Interviewer: The target is a bacterial PemK family transcriptional regulator, with this sequence: MRRGEVWWANLPAPMGKRPVVLLSRDEAYPIRSAITVAEVTTRVRGIPVEVPLGPEDGLPKKCVVNLDTIATIRKELLIERIALLRREKIEQINNSIKFALALP

The starting design is a minibinder of 83 residues: NKVNRTPEQLRMLLYLAQWDANGALDDGSFVGAARFLVKYRSEFENIKEGGEKYLKALKEFYKELVKQYGDDFKKTFEEVDAQ

Computed backbone of the complex, before any changes:
Amino acid sequence: MRRGEVWWANLPAPMGKRPVVLLSRDEAYPIRSAITVAEVTTRVRGIPVEVPLGPEDGLPKKCVVNLDTIATIRKELLIERIALLRREKIEQINNSIKFALALP
Amino acid sequence: NKVNRTPEQLRMLLYLAQWDANGALDDGSFVGAARFLVKYRSEFENIKEGGEKYLKALKEFYKELVKQYGDDFKKTFEEVDAQ
Repeated sequence: MRRGEVWWANLPAPMGKRPVVLLSRDEAYPIRSAITVAEVTTRVRGIPVEVPLGPEDGLPKKCVVNLDTIATIRKELLIERIALLRREKIEQINNSIKFALALP
Repeated sequence: NKVNRTPEQLRMLLYLAQWDANGALDDGSFVGAARFLVKYRSEFENIKEGGEKYLKALKEFYKELVKQYGDDFKKTFEEVDAQ
């Protein structure tokens, strides 16, 4: 597990099974029981907190990661790795986090 | 015509079914979620071998949605399924 990986996760109801992007720093995964993620959804609003993902990123269909859905979940809820995002996509995610959390 | 799928493809199809239905429910669309459930149920019914356990898993997922969203969702699903 490392930052920028995409995983199928069993999120608690009502969210259920959906992909998430790992956001915690790389050092956290071997030592923390819980990690920070953002949800991936097929519902696109076209707003700055969304970063497009798709088959070119290893996802099964067009979707977005939504940085308004940042959450901390237990690592055991992660089921199966889908992909590791390329550096350029991770940078877009970083910018959308700054927007979502009002960071400079 | 029934199709062959690997265990990995069937598992992916189940994950997609749950993801699409949950996405529709995030938007508040009982109709959208119901349409996805009907679509993916049909996909599993069209599997030559190995589809039955996934039909059961999809049925359990539907039961959880009815428990969570109540009779309004159940009624919507039944209306969509009848079309």

Where do the two meet?

Designer: The target's site combines strand residues W8, K17 to P19, E39 to T41, C63, I79 and E80 with loop residues P14 to G16, T42, R43, P60 and K61. The binder lays its first helix across them. Every structure and effect here is computed, so each is a plausible prediction that no measurement has checked. We compare each mutant with the reference, meaning the best design so far, initially the starting one.

Interviewer: What does M12F do in that first helix?

Designer: It is predicted to be harmful. The binder's M12 rests against target P60, and with phenylalanine there the binder has no reliable placement. A rigid ring may fit poorly where a flexible chain can adjust.

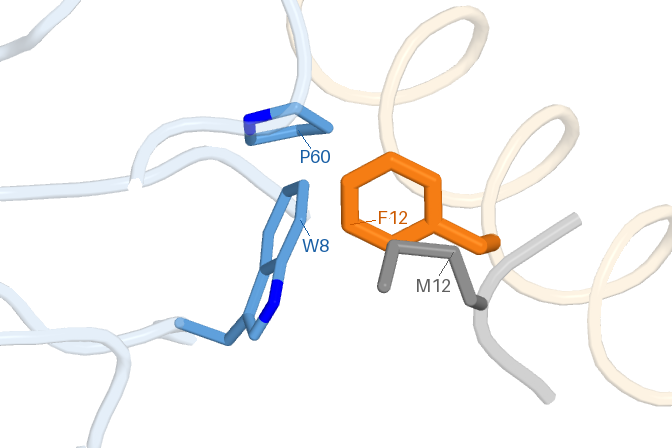
Binder replacement M12F, overlaid on the reference pose near target W8 and P60, with the old side chain gray, the new one orange and target residues blue. These views use one predicted model apiece and draw its polar contacts as dashes; the text goes by what most predictions agree on, which may be fewer bonds.

Interviewer: And N22R, further along the helix?

Designer: That is also predicted to be harmful. The binder's N22 makes a hydrogen bond to the backbone of target M15. The mutant's position is uncertain, but arginine is probably too long to reproduce the bond made by a short amide.

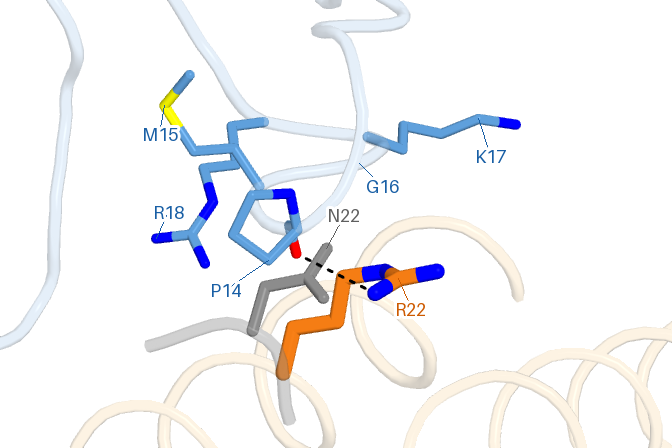
Binder replacement N22R beside target P14, M15, G16, K17 and R18.

Interviewer: How does Q18R fare?

Designer: The prediction is that it is harmful. The binder's Q18 lies against target K17, and the mutant settles into no dependable arrangement. Placing a positive charge beside that lysine may cause repulsion.

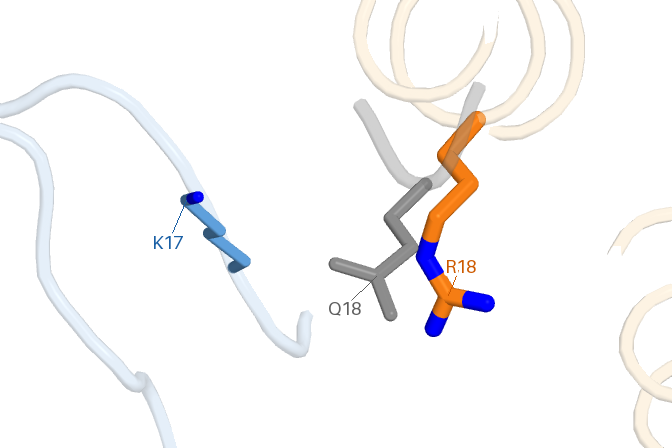
Binder replacement Q18R next to target K17.

Interviewer: What about Y15M, L16I and Q18D together?

Designer: The combination is predicted to be harmful. In the reference, binder Y15 sits against target W8 and K17, binder L16 against target P60, and binder Q18 against target K17. The new contacts are unclear. Losing the tyrosine's broad ring could matter, but the blame cannot be assigned to one replacement.

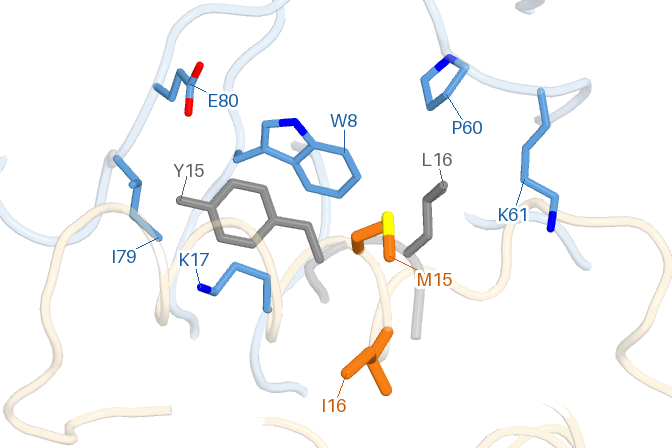
Binder replacements Y15M and L16I, overlaid on the reference pose near target W8, K17, P60, K61, I79 and E80.

Interviewer: What happens with G23A?

Designer: It is predicted to be harmless, with no real gain, so the reference stays. The binder's G23, in the first helix, has no lasting contact with the target. Alanine adds only a methyl group, and the mutant's placement is too uncertain to say what it touches.

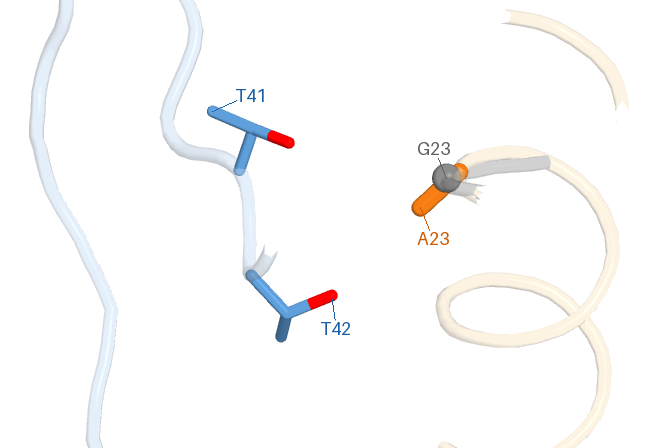
Binder replacement G23A near target T41 and T42.

Interviewer: And L16Y, W19N and N22Y in one mutant?

Designer: They are predicted to be harmful together. The binder's W19 normally nestles among target W8, R18, P19, V40, T41, T42, P60, K61 and C63. A small, polar asparagine is unlikely to fill that space, while the tyrosines may disturb the contacts with target P60 and the M15 backbone. No trustworthy pose emerges, and these effects cannot be separated.

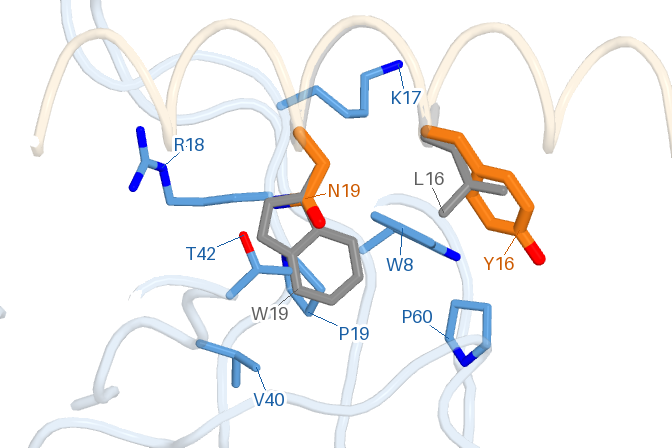
Binder replacements W19N and L16Y, overlaid on the reference pose among target W8, K17, R18, P19, V40, T42 and P60.

Interviewer: What does F30Y do, in the second helix?

Designer: The prediction is harmless, essentially unchanged, and it is not kept. The binder's F30 makes no consistent target contact, so an added hydroxyl may have little to act on, although the mutant's pose is unresolved.

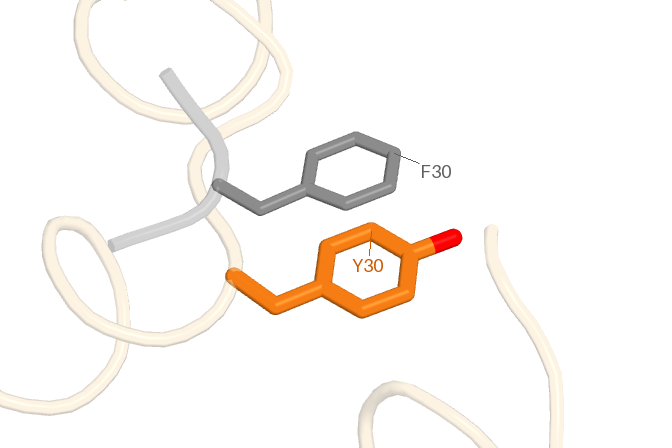
Binder replacement F30Y, with no target residue close enough to be drawn.

Interviewer: How about W19M alone?

Designer: That single replacement is predicted to be harmful. The binder gives up the tryptophan that spans the site from target W8 to T42, and no longer docks convincingly. Methionine is also hydrophobic, so I infer that the size and flatness of the ring matter.

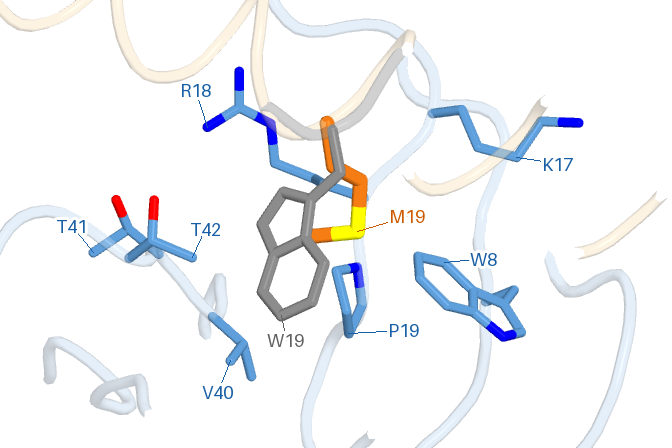
Binder replacement W19M, overlaid on the reference pose among target W8, K17, R18, P19, V40, T41 and T42.

Interviewer: What comes of R11L, M12Q and D20T?

Designer: This set is predicted to be harmful. Binder R11 and D20 form salt bridges with target E80 and K61 respectively, and binder M12 touches target P60. The mutant loses both charges and makes position 12 polar. Any of these could explain the result, and its own contacts cannot be read reliably.

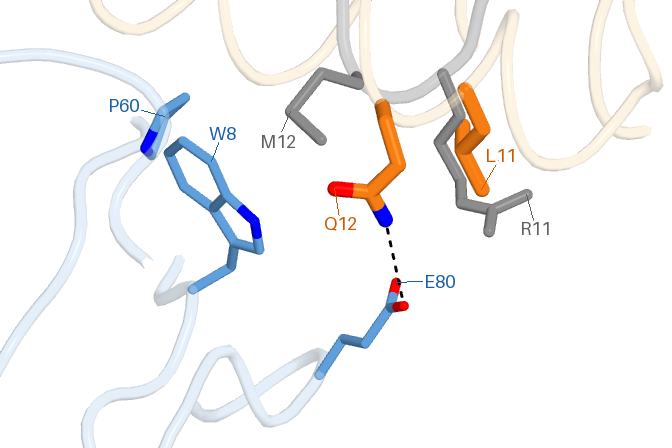
Binder replacements M12Q and R11L near target W8, P60 and E80.

Interviewer: And W19I?

Designer: Isoleucine is predicted to be harmful too, and leaves the binder's placement in doubt. Short and branched, it probably cannot cover the surface that tryptophan covers around target W8, P19 and V40. Neither a flexible nor a branched aliphatic chain stands in for the ring.

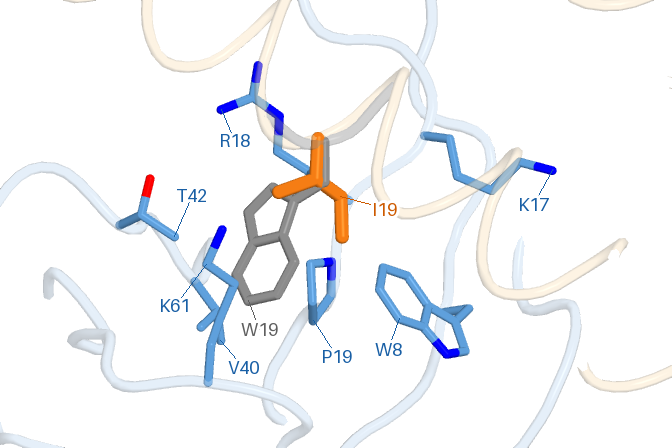
Binder replacement W19I, overlaid on the reference pose among target W8, K17, R18, P19, V40, T42 and K61.

Interviewer: What does D26Y do, late in the first helix?

Designer: It is predicted to be harmless, about level with the reference, and is not carried forward. Binder D26 forms a salt bridge with target R18 but sits near the like charge of target E39. Tyrosine gives up both and leans on target P14. Elsewhere, binder L16 gains contact with target K61, while binder N22 loses its bond to the target's M15 backbone. The gains and losses seem to cancel.

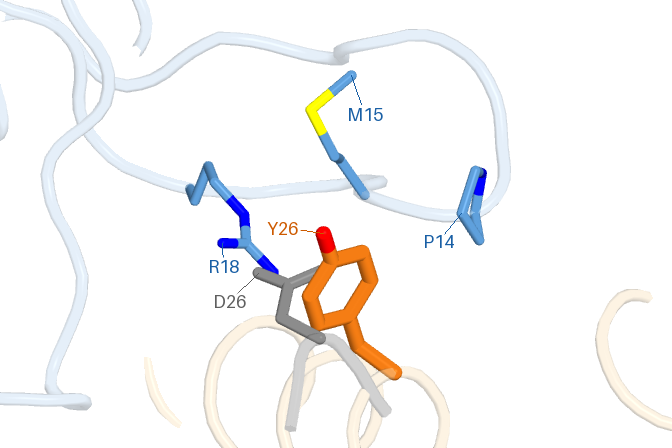
Binder replacement D26Y near target P14, M15 and R18.

Interviewer: How does G23V fare?

Designer: It is predicted to be very helpful, and this mutant becomes the reference. Where glycine has no stable contact, valine just grazes target T41, T42 and R43. Such light contact hardly explains so large a gain. Valine may fill a gap that alanine is too small to close. Simply stiffening the helix is a less likely reason, since alanine should do that better.

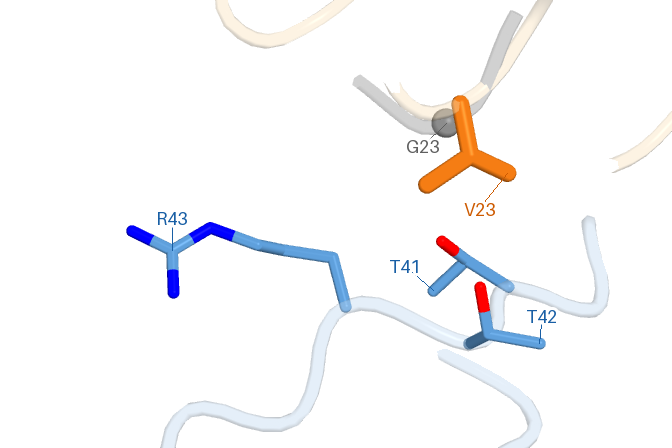
Binder replacement G23V beside target T41, T42 and R43.

Interviewer: With V23 in place, what about R11Y, Q18Y and D20Y?

Designer: Together they are predicted to be severely harmful. They remove the binder's salt bridges to target E80 and K61, along with binder Q18, which in this reference both touches and hydrogen-bonds to target K17. No credible pose remains. Bulky, neutral rings probably suit these charged partners poorly, though their separate effects are unknown.

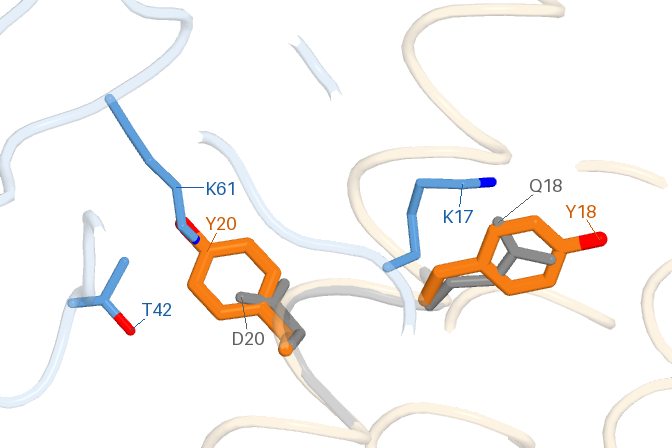
Binder replacements Q18Y and D20Y, overlaid on the reference pose near target K17, T42 and K61.

Interviewer: And L16E?

Designer: This one is predicted to be helpful, and it joins V23 in the reference. Leucine and glutamate both lie against target P60, so the contacts do not explain the gain. Possibly the glutamate's carbon stem preserves the packing while its charge suits nearby target K61.

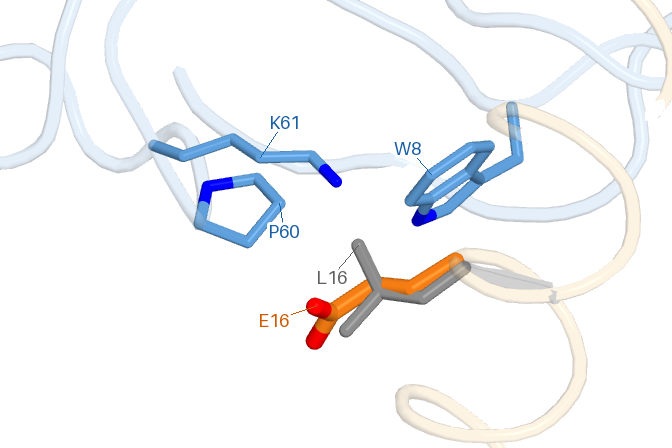
Binder replacement L16E near target W8, P60 and K61.

Interviewer: What happens with D20P?

Designer: Proline is predicted to be very harmful there. It removes the binder's D20 salt bridge with target K61, and the complex becomes poorly defined. Proline also lacks the backbone hydrogen that a helix needs, so distortion may add to the loss of charge.

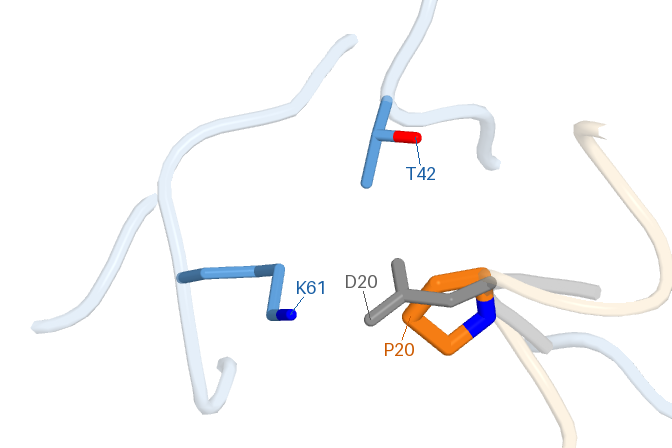
Binder replacement D20P near target T42 and K61.

Interviewer: What about Q68L, in the third helix?

Designer: It is predicted to be harmless but no better, so glutamine stays. The binder's Q68 only brushes target A13 and P14, while leucine sits more fully against P14. That extra nonpolar contact apparently counts for little.

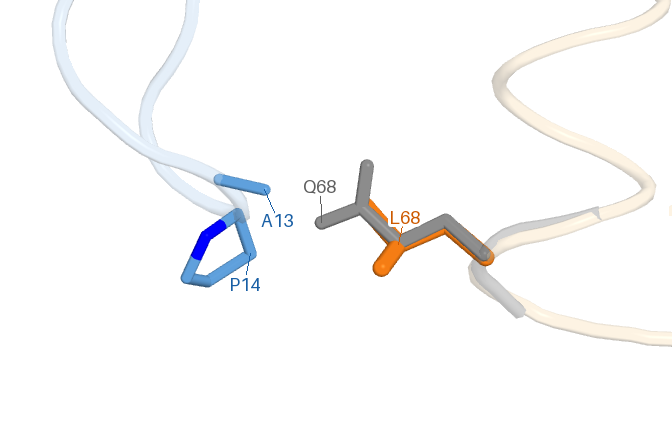
Binder replacement Q68L beside target A13 and P14.

Interviewer: How do E16Q, D20L and N22F fare together?

Designer: The mutant is predicted to be strongly harmful, and its pose cannot be trusted. In the reference, binder E16 touches target P60, binder D20 pairs with target K61, and binder N22 bonds to the backbone of target M15 and K17. Both negative charges near K61 disappear, and a phenylalanine ring cannot make those hydrogen bonds. Any of these losses may contribute.

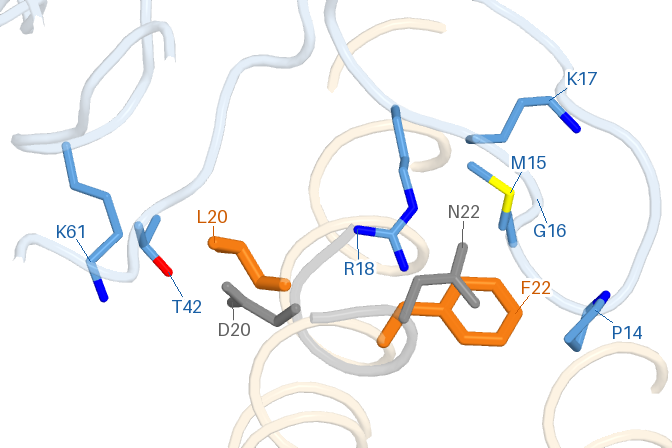
Binder replacements N22F and D20L near target P14 to R18, T42 and K61.

Interviewer: And R5M, E8K and S29D?

Designer: As a group they are predicted to be helpful, and all three are kept. Binder positions 5 and 29 lie in loops, with no persistent target contact before or after. In the first helix, E8 has none either, whereas K8 lightly touches target E80. Swapping a negative charge for a positive one near that glutamate may help, but the contacts explain little and no replacement can be credited alone.

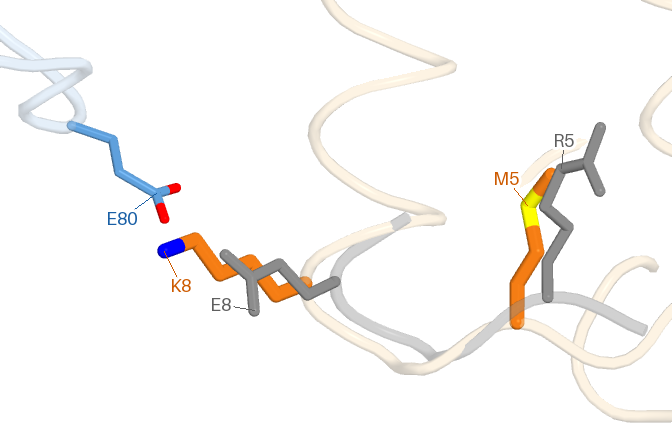
Binder replacements E8K and R5M, with target E80.

Interviewer: Which design comes out best overall?

Designer: The one carrying R5M, E8K, L16E, G23V and S29D. It is predicted to be far better than the start, and its interface is modelled with confidence. Its sequence is: NKVNMTPKQLRMLLYEAQWDANVALDDGDFVGAARFLVKYRSEFENIKEGGEKYLKALKEFYKELVKQYGDDFKKTFEEVDAQ

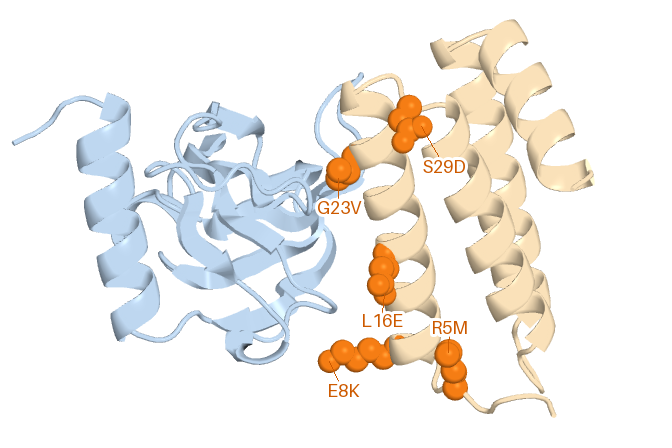
The whole final complex, with the target pale blue, the binder pale orange and side chains that differ from the start as orange spheres.

Interviewer: What does this target want from a binder?

Designer: The predictions favor a helix anchored by a large aromatic side chain at position 19. In the final design, that tryptophan lies among target W8, R18, P19, V40 to T42, P60 and C63, and hydrogen-bonds to the V40 backbone. Binder M12 and Y15 add a flexible nonpolar chain and a ring against target W8 and E80. At position 23, valine is strongly favored over glycine, while alanine offers no gain.

Around this anchor, they favor complementary charges. Binder R11 pairs with target E80, binder E16 and D20 with target K61, and binder D27 with target R43. Binder D26 pairs with target R18, though tyrosine does about as well there. Amides supply hydrogen bonds, from binder Q18 to target K17 and from binder N22 to the target backbone at M15 and K17. Binder Q68 reaches the backbone of target P14, at a position that also tolerates leucine.

The predictions argue against smaller aliphatic side chains at binder position 19, phenylalanine at 12, arginine at 18 or 22, proline at 20, and removing several charged or hydrogen-bonding contacts at once.